# Antibody variants against a Rothia kristinae regulator

The target is a helix-turn-helix transcriptional regulator from Rothia kristinae, or possibly one domain of it.

Target sequence: MRTRAEVAKNVRAALGAARVSQAGAAKALGMSPGTFNRRVNGKTAFDVEELERLATFLDVPYSQLVEVTPR

Starting antibody Fv, numbered sequentially along each chain: VH: QVQLQESGAEVMKPGASVKISCKATGYTFTEYLMTWMKQRPGGGLEYIGEIDPEDGKTYYNEKFKGKATFTADTSSNTAYMQLSSLTSEDSAVYYCARWSMSYSYWGQGTTLTVSS VL: DIELTQSPATLSVTPGDSVSLSCRASQSIRKKLHWYQQKSHEPPRLLIKYASILESGIPSRFSGSGSGTDFTLSINSVETEDFGMYFCGQSVSRDYTFGGGTKLEIK

Predicted complex (target, then binder):
């Protein structure tokens, strides 16, 4: 199951692991910084294209950004 | 689908000003930066700058400060670039683009000819 | 400013030939070099990002290599749709710069 909040959490984790700033990632996607902030905080949803481009930029699998990891 | 529709070709005299429009459809206009590019005949591309339509903040390449001015109208989903004090060096095709190094959507280009 | 110098200016080939296009940067840009194709009356199309990463949907006959100041775009077995202009661009500075281009034309 994927939710907006789980995707946002996965993205934040991937940014942290790659040591990439939110500003740097927004620039890589050509996004308004305000929009990227709303996406990573789960206020709005990333779309599939945004996630694919972000995965490529961060050099991680797309699945890492979209999967819910049950415990 | 994302589409960027630019205004038509312009023929202008030196010293005049021109305003090129770029109407965006197929996405939420305020969510992405709008980038402007210049391409002279036979030449490569030059990055002019960008505008954030959400808050109107702009960034200009130093070469174009004082030459180009960006605005955006969120009620019509249209970005504008004004070029002032035209010279023959301003003759080029101008593109608006929703652009990054990893992907892009481009307008069809606006040809500007500045001649006496 | 970071200048990008492309060579040759024009490359005349027969379909089926393999070719290499050069882009040289005035200072190190590490791997922040991107390659674009542009056909007459069209905006550029991204081919290769970060020197060597193929953009989705681009044929595998395109490849890129290099780091630092010297970069190469290779086309293995040129096809008729490949003729046009090729530009390199760099993303190290916010004021992006592009090379002057290489025209790939039919011999």
């Amino acid at each position: 199951m994927r939710t907006r909040a789980e995707v946002a959490k996965n993205v934040r984790a991937a940014l942290g692991a790659a040591r990439v700033s939110q500003a740097g990632a927004a620039k890589a996607l050509g996004m308004s910084p305000g929009t990227f902030n709303r996406r990573v905080n789960g206020k709005t949803a990333f779309d599939v294209e945004e996630l694919e481009r972000l995965a490529t930029f961060l050099d991680v699998p797309y699945s890492q950004l979209v999967e819910v990891t049950p415990r | 689908q994302v589409q960027l529709q630019e205004s038509g070709a312009e023929v202008m005299k030196p010293g005049a000003s021109v305003k090129i429009s770029c109407k965006a459809t197929g996405y939420t206009f305020t969510e992405y930066l709008m980038t402007w590019m210049k391409q002279r005949p036979g030449g490569g591309l030059e990055y002019i700058g960008e505008i954030d339509p959400e808050d109107g903040k702009t960034y200009y390449n130093e070469k174009f400060k004082g030459k180009a001015t960006f605005t955006a109208d969120t009620s019509s989903n249209t970005a504008y670039m004004q070029l002032s004090s035209l010279t023959s060096e301003d003759s080029a095709v101008y593109y608006c683009a929703r652009w990054s190094m990893s992907y892009s959507y481009w307008g069809q280009g606006t040809t500007l000819t500045v001649s006496s | 400013d970071i200048e990008l110098t492309q060579s040759p200016a024009t490359l005349s080939v027969t379909p089926g030939d393999s070719v290499s296009l050069s882009c040289r940067a005035s200072q190190s840009i590490r791997k922040k070099l991107h390659w674009y194709q542009q056909k007459s009356h069209e905006p550029p199309r991204l081919l290769i990002k970060y020197a060597s990463i193929l953009e989705s949907g681009i044929p595998s006959r395109f490849s890129g290599s290099g780091s630092g100041t010297d970069f190469t775009l290779s086309i293995n077995s040129v096809e008729t749709e490949d003729f046009g202009m090729y530009f390199c661009g760099q993303s190290v500075s916010r004021d992006y710069t592009f090379g002057g281009g290489t025209k790939l034309e039919i011999k």

Every structure, gain and loss described here is a computational estimate, not a measurement.

## Variant 1

Problem: Would the variant with heavy Thr30→Val, heavy Leu33→Ile and light Glu55→Asp bind less well than the parent sequence?

Solution: Yes, less well, by prediction. In CDR-L2, the shorter Asp55 loses the salt bridge to target Arg53, probably for lack of reach. In CDR-H1, Ile33 keeps its backbone hydrogen bond to target Gly30 but gives up packing against Met31 and Ser32. Heavy position 30 stays peripheral. The starting design remains the parent.

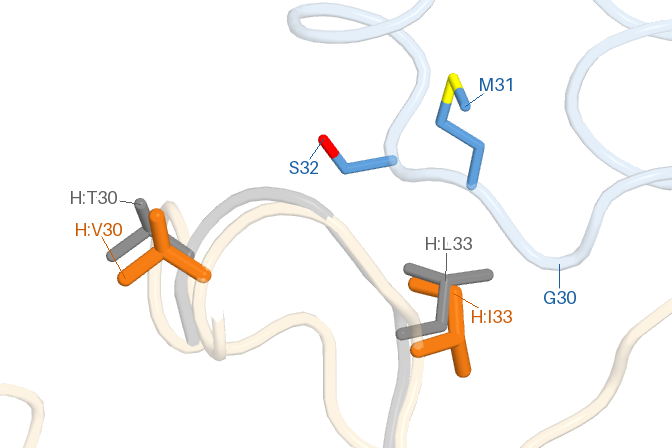
Heavy Leu33→Ile and Thr30→Val near target Gly30, Met31 and Ser32, with old side chains gray, new ones orange and target residues blue. The close-ups each come from a single predicted structure, whose polar contacts are dashed; the text follows the consensus of the predictions, so the two can differ.

## Variant 2

Problem: Are heavy Thr30→Ile and Ser102→Glu a help, a hindrance or neither for binding?

Solution: A predicted hindrance. Ile30 only grazes the target, as threonine does. In CDR-H3, Glu102 trades a backbone hydrogen bond to target Arg53 for packing and a salt bridge. However, heavy Ser100 and Tyr103 lose their hydrogen bonds to the backbone of target Ala28 and Leu29, which may outweigh the new charge pair. The parent stays.

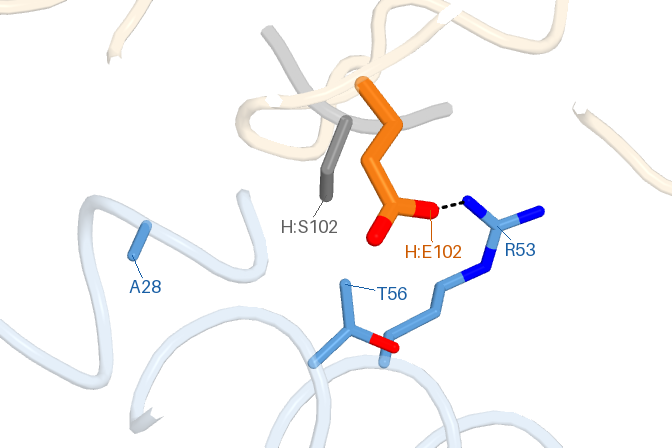
Heavy Ser102→Glu with target Ala28, Arg53 and Thr56.

## Variant 3

Problem: Would heavy Glu31→Asp, Asp52→Asn and Tyr105→Leu be a gain or a loss for binding?

Solution: A large predicted loss, and the variant cannot be placed reliably on the target. In the parent, which stays, Glu31 (CDR-H1) forms a salt bridge with target Arg39, Asp52 (CDR-H2) hydrogen-bonds to target Ser32, and Tyr105 (CDR-H3) to target Glu49. The changes remove reach, a charge and a hydroxyl respectively, but their effects cannot be separated.

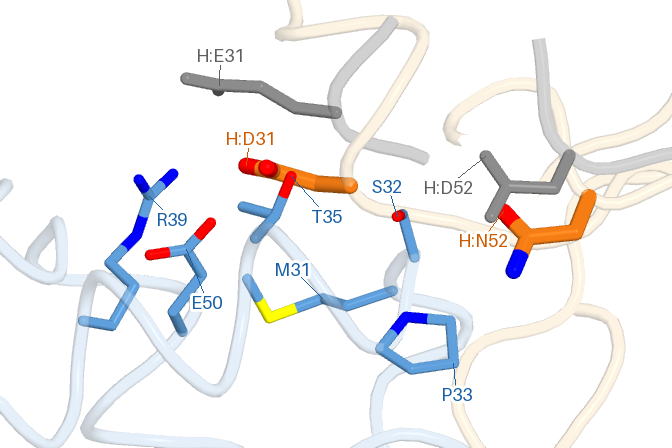
Heavy Glu31→Asp and Asp52→Asn, laid onto the parent's pose, near target Ser32, Thr35 and Arg39.

## Variant 4

Problem: Would heavy Glu31→Arg and light Tyr50→Phe compromise the antibody's hold?

Solution: Yes, the predicted hold is far weaker, with no trustworthy binding arrangement. Arg31 replaces the acidic partner of target Arg39 with a positive charge, making repulsion a plausible cause. Phe50 in CDR-L2, the milder change, retains the ring that rests against target Phe57 in the parent. Neither is kept.

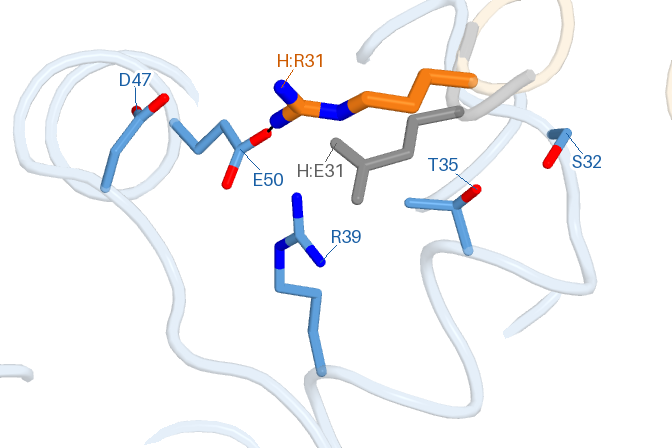
Heavy Glu31→Arg with target Ser32, Thr35 and Arg39.

## Variant 5

Problem: Is the variant with heavy Thr30→Gln, heavy Ser100→Ile and light Glu55→Asn a stronger binder than the parent sequence?

Solution: No, it is predicted to be much weaker. Ile100 in CDR-H3 leans against target Leu29 and Arg53 but lacks serine's hydrogen bond to the Ala28 backbone. Neutral Asn55 loses the salt bridge to target Arg53, and Gln30 stays peripheral. Heavy Asp52 also loses its bond to target Ser32. The added packing apparently cannot offset these losses, and the parent stays.

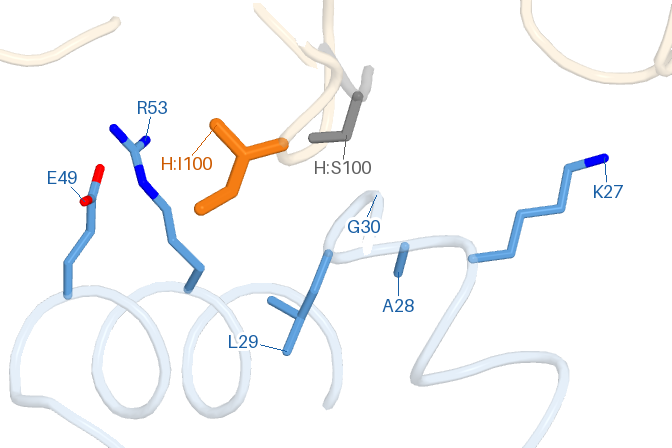
Heavy Ser100→Ile with target Ala28, Leu29 and Arg53.

## Variant 6

Problem: Would the variant with light Lys49→Tyr and Tyr96→His bind less well than the parent sequence?

Solution: No, it is predicted to bind better. The framework residue Lys49 puts a positive charge beside target Arg53, whereas tyrosine lies against that arginine and hydrogen-bonds to it. Relief of repulsion plausibly helps, though neither change is tested alone. His96 in CDR-L3 gives up tyrosine's contacts with target Lys27, while heavy Trp99 and Met101 gain hydrogen bonds to the target's Ala28 backbone. This variant becomes the parent sequence.

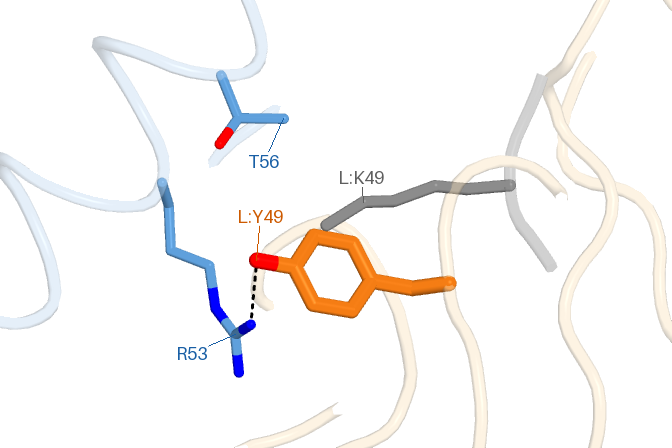
Light Lys49→Tyr with target Arg53 and Thr56.

## Variant 7

Problem: What is the verdict on heavy Thr30→Leu and Trp99→Gln: help, hindrance or neither?

Solution: A hindrance, as modelled. Gln99 in CDR-H3 still touches target Gly30 but loses tryptophan's hydrogen bond to the Ala28 backbone. The rigid indole ring may position its donor better than a flexible amide can. Leu30 merely brushes target Ser32, Thr35 and Arg38. The parent stays.

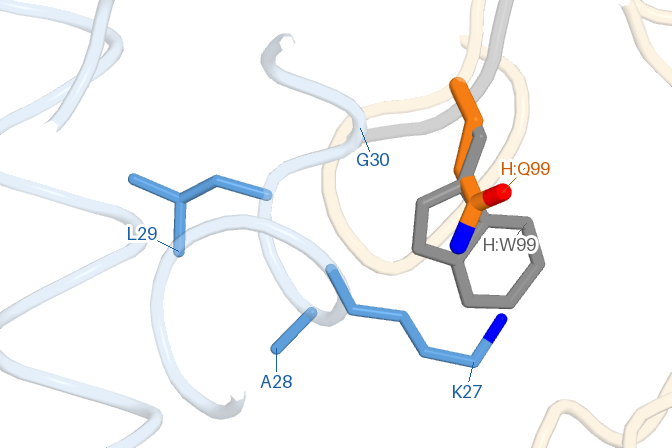
Heavy Trp99→Gln with target Ala28, Leu29 and Gly30.

## Variant 8

Problem: Would heavy Met101→Leu, heavy Tyr105→Pro and light Ile53→Tyr bring a gain or a loss?

Solution: A large computed loss. Leu101 in CDR-H3 preserves methionine's contacts with target Ala28, Arg53, Thr56 and Phe57, and Tyr53 in CDR-L2 still meets target Thr56. The visible damage is at Pro105, which loses both the hydrogen bond and the packing with target Glu49 and may distort the loop. Heavy Ser104 also releases target Arg53. Nothing carries forward.

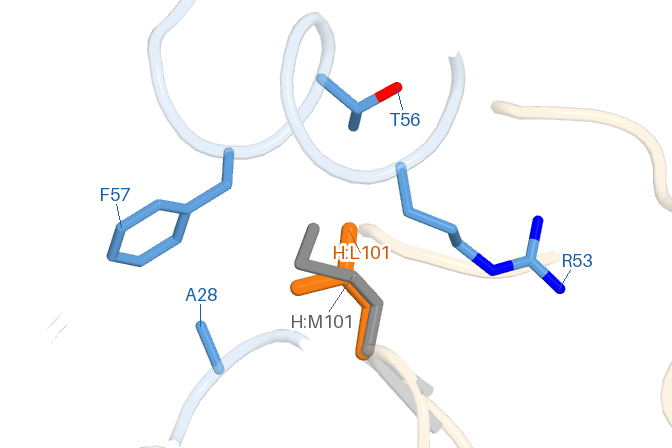
Heavy Met101→Leu with target Ala28, Arg53, Thr56 and Phe57.

## Variant 9

Problem: Are heavy Leu33→Ser and Met101→Phe likely to compromise the hold on the target?

Solution: Yes, severely, according to the prediction. Ser33 keeps the backbone bond to target Gly30. Phe101 reaches target Leu29 and Leu54 while leaving Thr56, and light Tyr49 loses its contacts with target Arg53. The ring may fit this nonpolar patch less comfortably than flexible methionine, although Ser33 could also contribute. The parent stays.

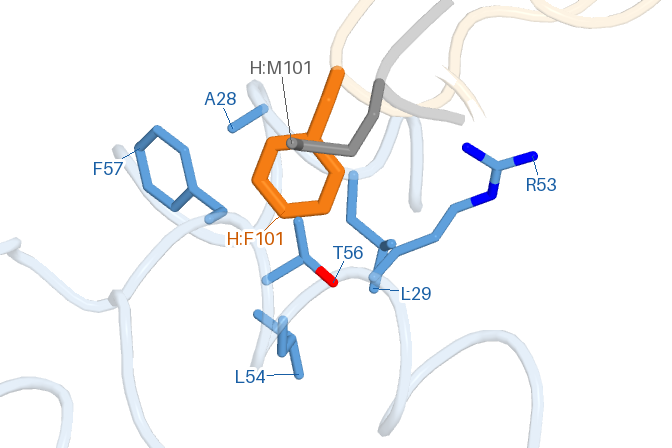
Heavy Met101→Phe with target Leu29, Arg53, Leu54 and Phe57.

## Variant 10

Problem: Does the variant with heavy Tyr32→Glu and Trp99→Phe bind more strongly than the parent sequence?

Solution: No, predicted binding is far weaker. Tyr32 in CDR-H1 rests on target Met31 and hydrogen-bonds to target Glu50, whereas Glu32 confronts that acid with another negative charge. Phe99 touches target Ala28 but has no side-chain donor for its backbone. Heavy Tyr105 also loses target Glu49. Both changes look unfavorable, and neither is kept.

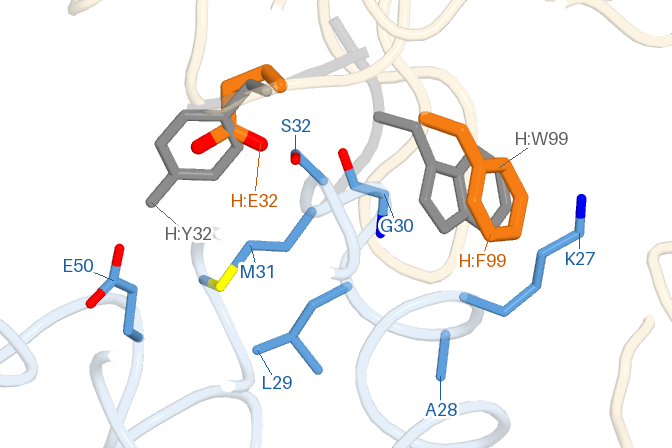
Heavy Tyr32→Glu and Trp99→Phe with target Ala28, Met31 and Glu50.

## Variant 11

Problem: Would heavy Leu33→Met, heavy Thr35→Glu and light Tyr49→Lys make the antibody bind less well?

Solution: Yes, less well in the prediction. Met33 keeps the backbone bond to target Gly30 and adds contact with Ser32, while heavy position 35 makes no lasting contact either way. Lys49 replaces tyrosine's hydrogen bond and packing with a positive charge beside target Arg53. This supports the repulsion inferred in variant 6 without isolating it. The parent stays.

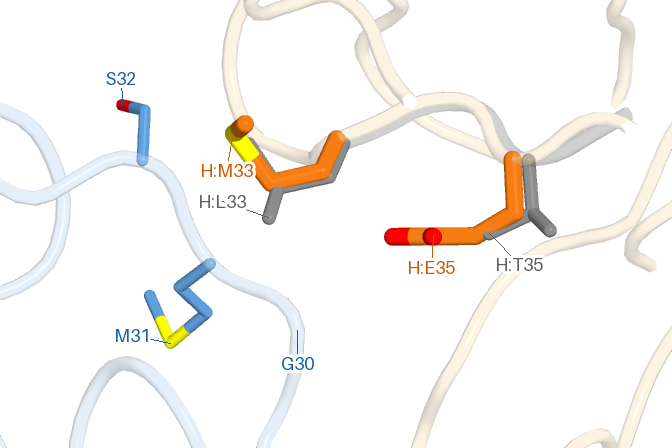
Heavy Leu33→Met and Thr35→Glu with target Gly30, Met31 and Ser32.

## Variant 12

Problem: Do heavy Tyr32→Lys, Ser100→Val and Ser104→His help binding, hinder it or do neither?

Solution: They are predicted to help. Lys32 keeps contact with target Met31 and turns the hydrogen bond to target Glu50 into a salt bridge. In CDR-H3, Val100 swaps a backbone hydrogen bond to target Arg53 for packing, and His104 loses serine's bond to that arginine. The charge pair is a plausible source of the gain, but the credit belongs to the set. This variant becomes the parent sequence.

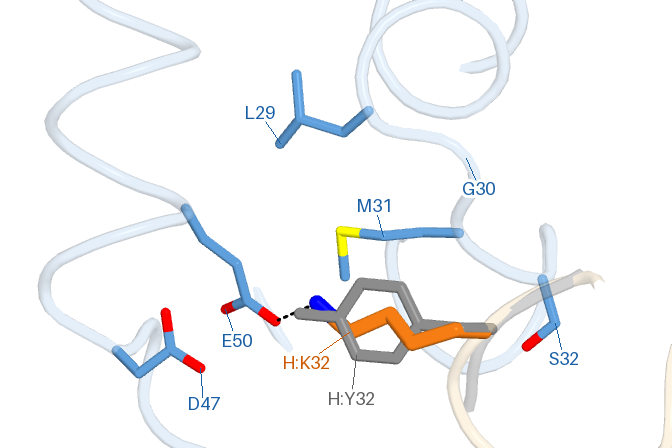
Heavy Tyr32→Lys with target Met31, Asp47 and Glu50.

## Variant 13

Problem: Would heavy Lys32→Arg and Tyr105→Phe be a gain or a loss?

Solution: A large loss is predicted. Arg32 retains the salt bridge to target Glu50 and the contact with Met31. Phe105, lacking the hydroxyl, cannot hydrogen-bond to target Glu49 and hardly reaches it. That makes the hydroxyl the likelier explanation, though a cost from the bulkier arginine is not excluded. The parent stays.

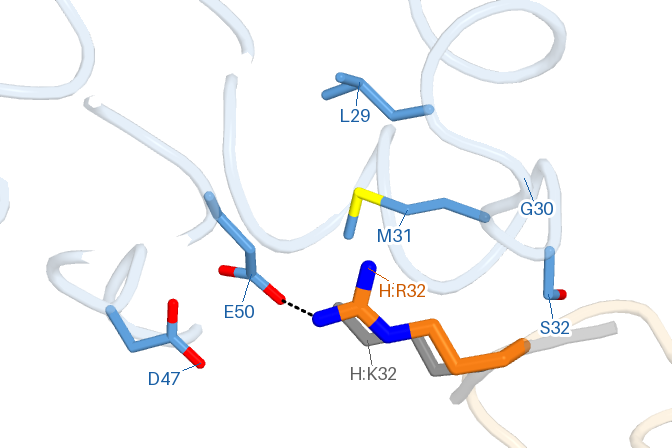
Heavy Lys32→Arg with target Met31, Asp47 and Glu50.

## Variant 14

Problem: Would heavy Trp99→Gln, heavy Met101→Tyr and light Glu55→Met loosen the antibody's hold?

Solution: Yes, the modelled hold is much looser. Gln99 and Tyr101 both lose their hydrogen bonds to the target's Ala28 backbone, and Tyr101 no longer meets target Phe57. Uncharged Met55 forfeits the salt bridge to target Arg53, and heavy Tyr105 leaves target Glu49. With so much disturbed, no single change can be blamed. The parent stays.

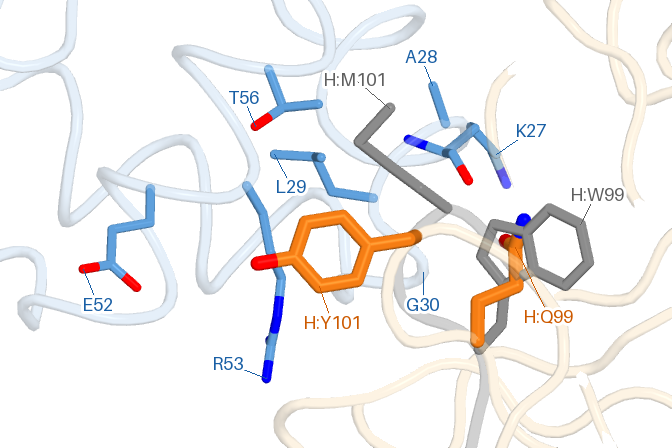
Heavy Met101→Tyr and Trp99→Gln with target Ala28, Gly30, Arg53 and Thr56.

## Variant 15

Problem: Is the variant with heavy Lys32→Tyr and Trp99→Leu a stronger binder than the parent sequence?

Solution: No, it is expected to be weaker. Tyr32 returns from a salt bridge to a hydrogen bond with target Glu50. Leu99 lies against target Gly30, but its hydrocarbon side chain cannot bond to the Ala28 backbone. Either loss could matter, and the parent stays.

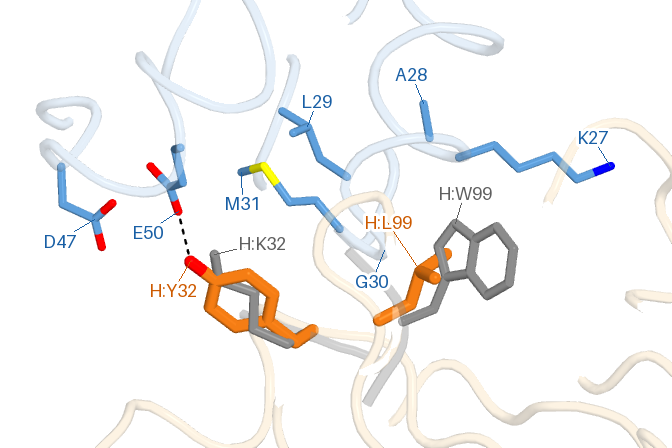
Heavy Lys32→Tyr and Trp99→Leu with target Ala28, Gly30, Met31 and Glu50.

## Variant 16

Problem: Would the variant with heavy Glu31→Gln and Met101→Phe bind less well than the parent sequence?

Solution: Yes, far less well by prediction. Gln31 removes a negative charge near target Glu50, but it reduces the Arg39 salt bridge to a hydrogen bond and loses the backbone bond to target Ser32. Phe101 again shifts from target Thr56 toward Leu29 and Leu54. As in variant 9, the ring's wider contacts accompany a poorer result. Neither change is kept.

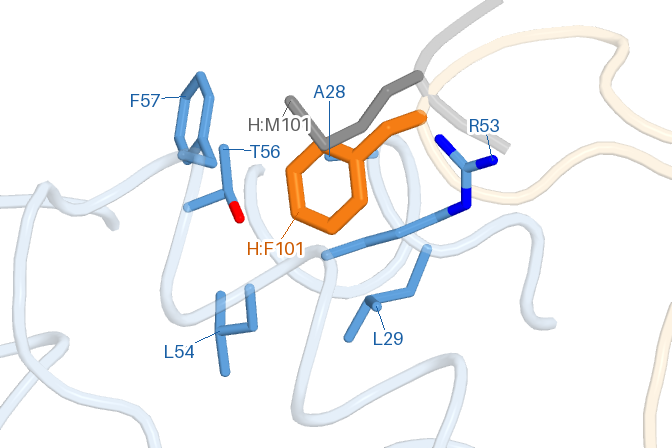
Heavy Met101→Phe with target Leu29, Leu54, Thr56 and Phe57.

## Variant 17

Problem: Would heavy Trp99→Pro and His104→Phe be a help, a hindrance or neither?

Solution: A major hindrance, as computed. Pro99 touches target Gly30 but loses the hydrogen bond to Ala28, and its constrained backbone may reshape CDR-H3. Phe104 gives up histidine's faint contact with target Arg53. The contacts alone do not explain why the drop exceeds those in variants 7 and 15. The parent stays.

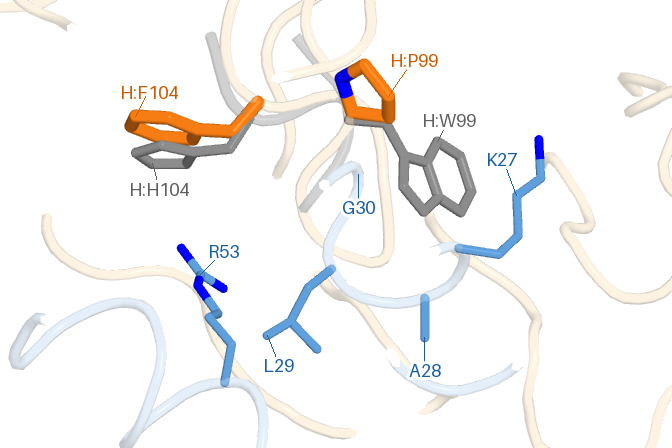
Heavy Trp99→Pro and His104→Phe with target Ala28, Gly30 and Arg53.

## Variant 18

Problem: Would heavy Leu33→Pro, Glu54→Gly and Tyr105→Thr be a gain or a loss for binding?

Solution: A large predicted loss, with no dependable placement on the target. Proline lacks a backbone NH, which may break position 33's bond to target Gly30. Gly54 in CDR-H2 removes the side chain that engages target Ser32 and Arg38, and Thr105 is probably too short to reach target Glu49. The parent stays.

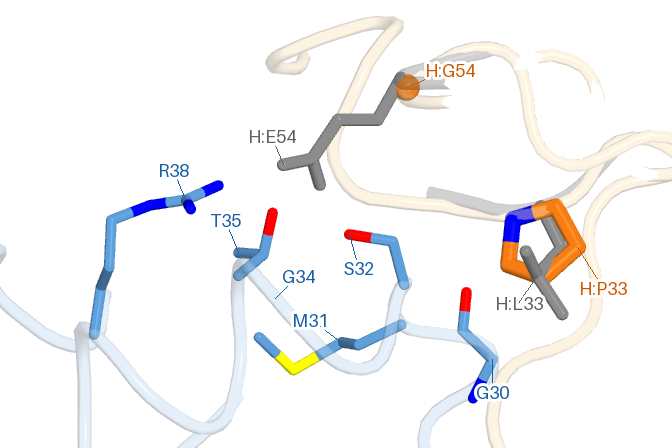
Heavy Leu33→Pro and Glu54→Gly, laid onto the parent's pose, near target Gly30, Ser32 and Arg38.

## What the predictions favor

The best design is variant 12, which has a confidently modelled interface and is predicted to bind better than the start. It carries light Lys49→Tyr and Tyr96→His with heavy Tyr32→Lys, Ser100→Val and Ser104→His.

Final sequence: VH: QVQLQESGAEVMKPGASVKISCKATGYTFTEKLMTWMKQRPGGGLEYIGEIDPEDGKTYYNEKFKGKATFTADTSSNTAYMQLSSLTSEDSAVYYCARWVMSYHYWGQGTTLTVSS VL: DIELTQSPATLSVTPGDSVSLSCRASQSIRKKLHWYQQKSHEPPRLLIYYASILESGIPSRFSGSGSGTDFTLSINSVETEDFGMYFCGQSVSRDHTFGGGTKLEIK

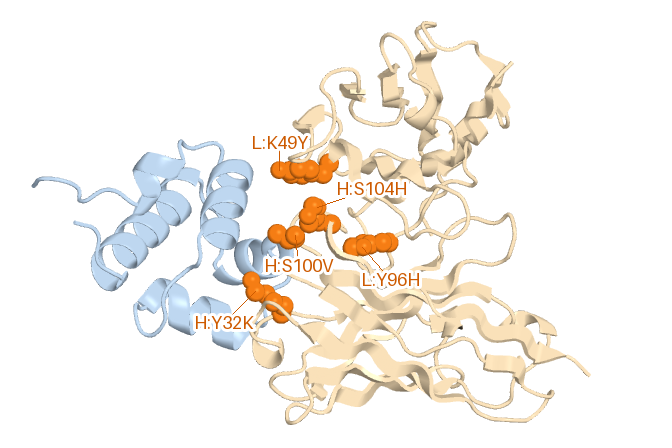
The final complex, with the target pale blue, the antibody pale orange and the side chains that differ from the start as orange spheres.

Because every variant combines changes, preferences at single positions are inferences. The predictions favor matching the target's charges: glutamates at heavy 31, heavy 54 and light 55 for target Arg39, Arg38 and Arg53 respectively, and lysine at heavy 32 for target Glu50. They also favor tyrosine hydrogen bonds from heavy 105 to target Glu49 and from light 49 to target Arg53.

The target's exposed backbone at Ala28, Gly30 and Ser32 offers further anchors, met by the heavy Trp99 side chain and the backbones of heavy 101, 33 and 31. Flexible heavy Met101 and aromatic light Tyr50 cover the patch around target Phe57, while heavy Val100 rests against target Arg53.

The predictions argue against lysine at light 49, an acid at heavy 32, and shortening or neutralizing the glutamates at heavy 31 and light 55. They also disfavor replacing heavy Trp99 or Tyr105, putting a ring at heavy 101, and introducing proline into the contacting loops. Extra contacts are no sure gain when established hydrogen bonds are lost along the way.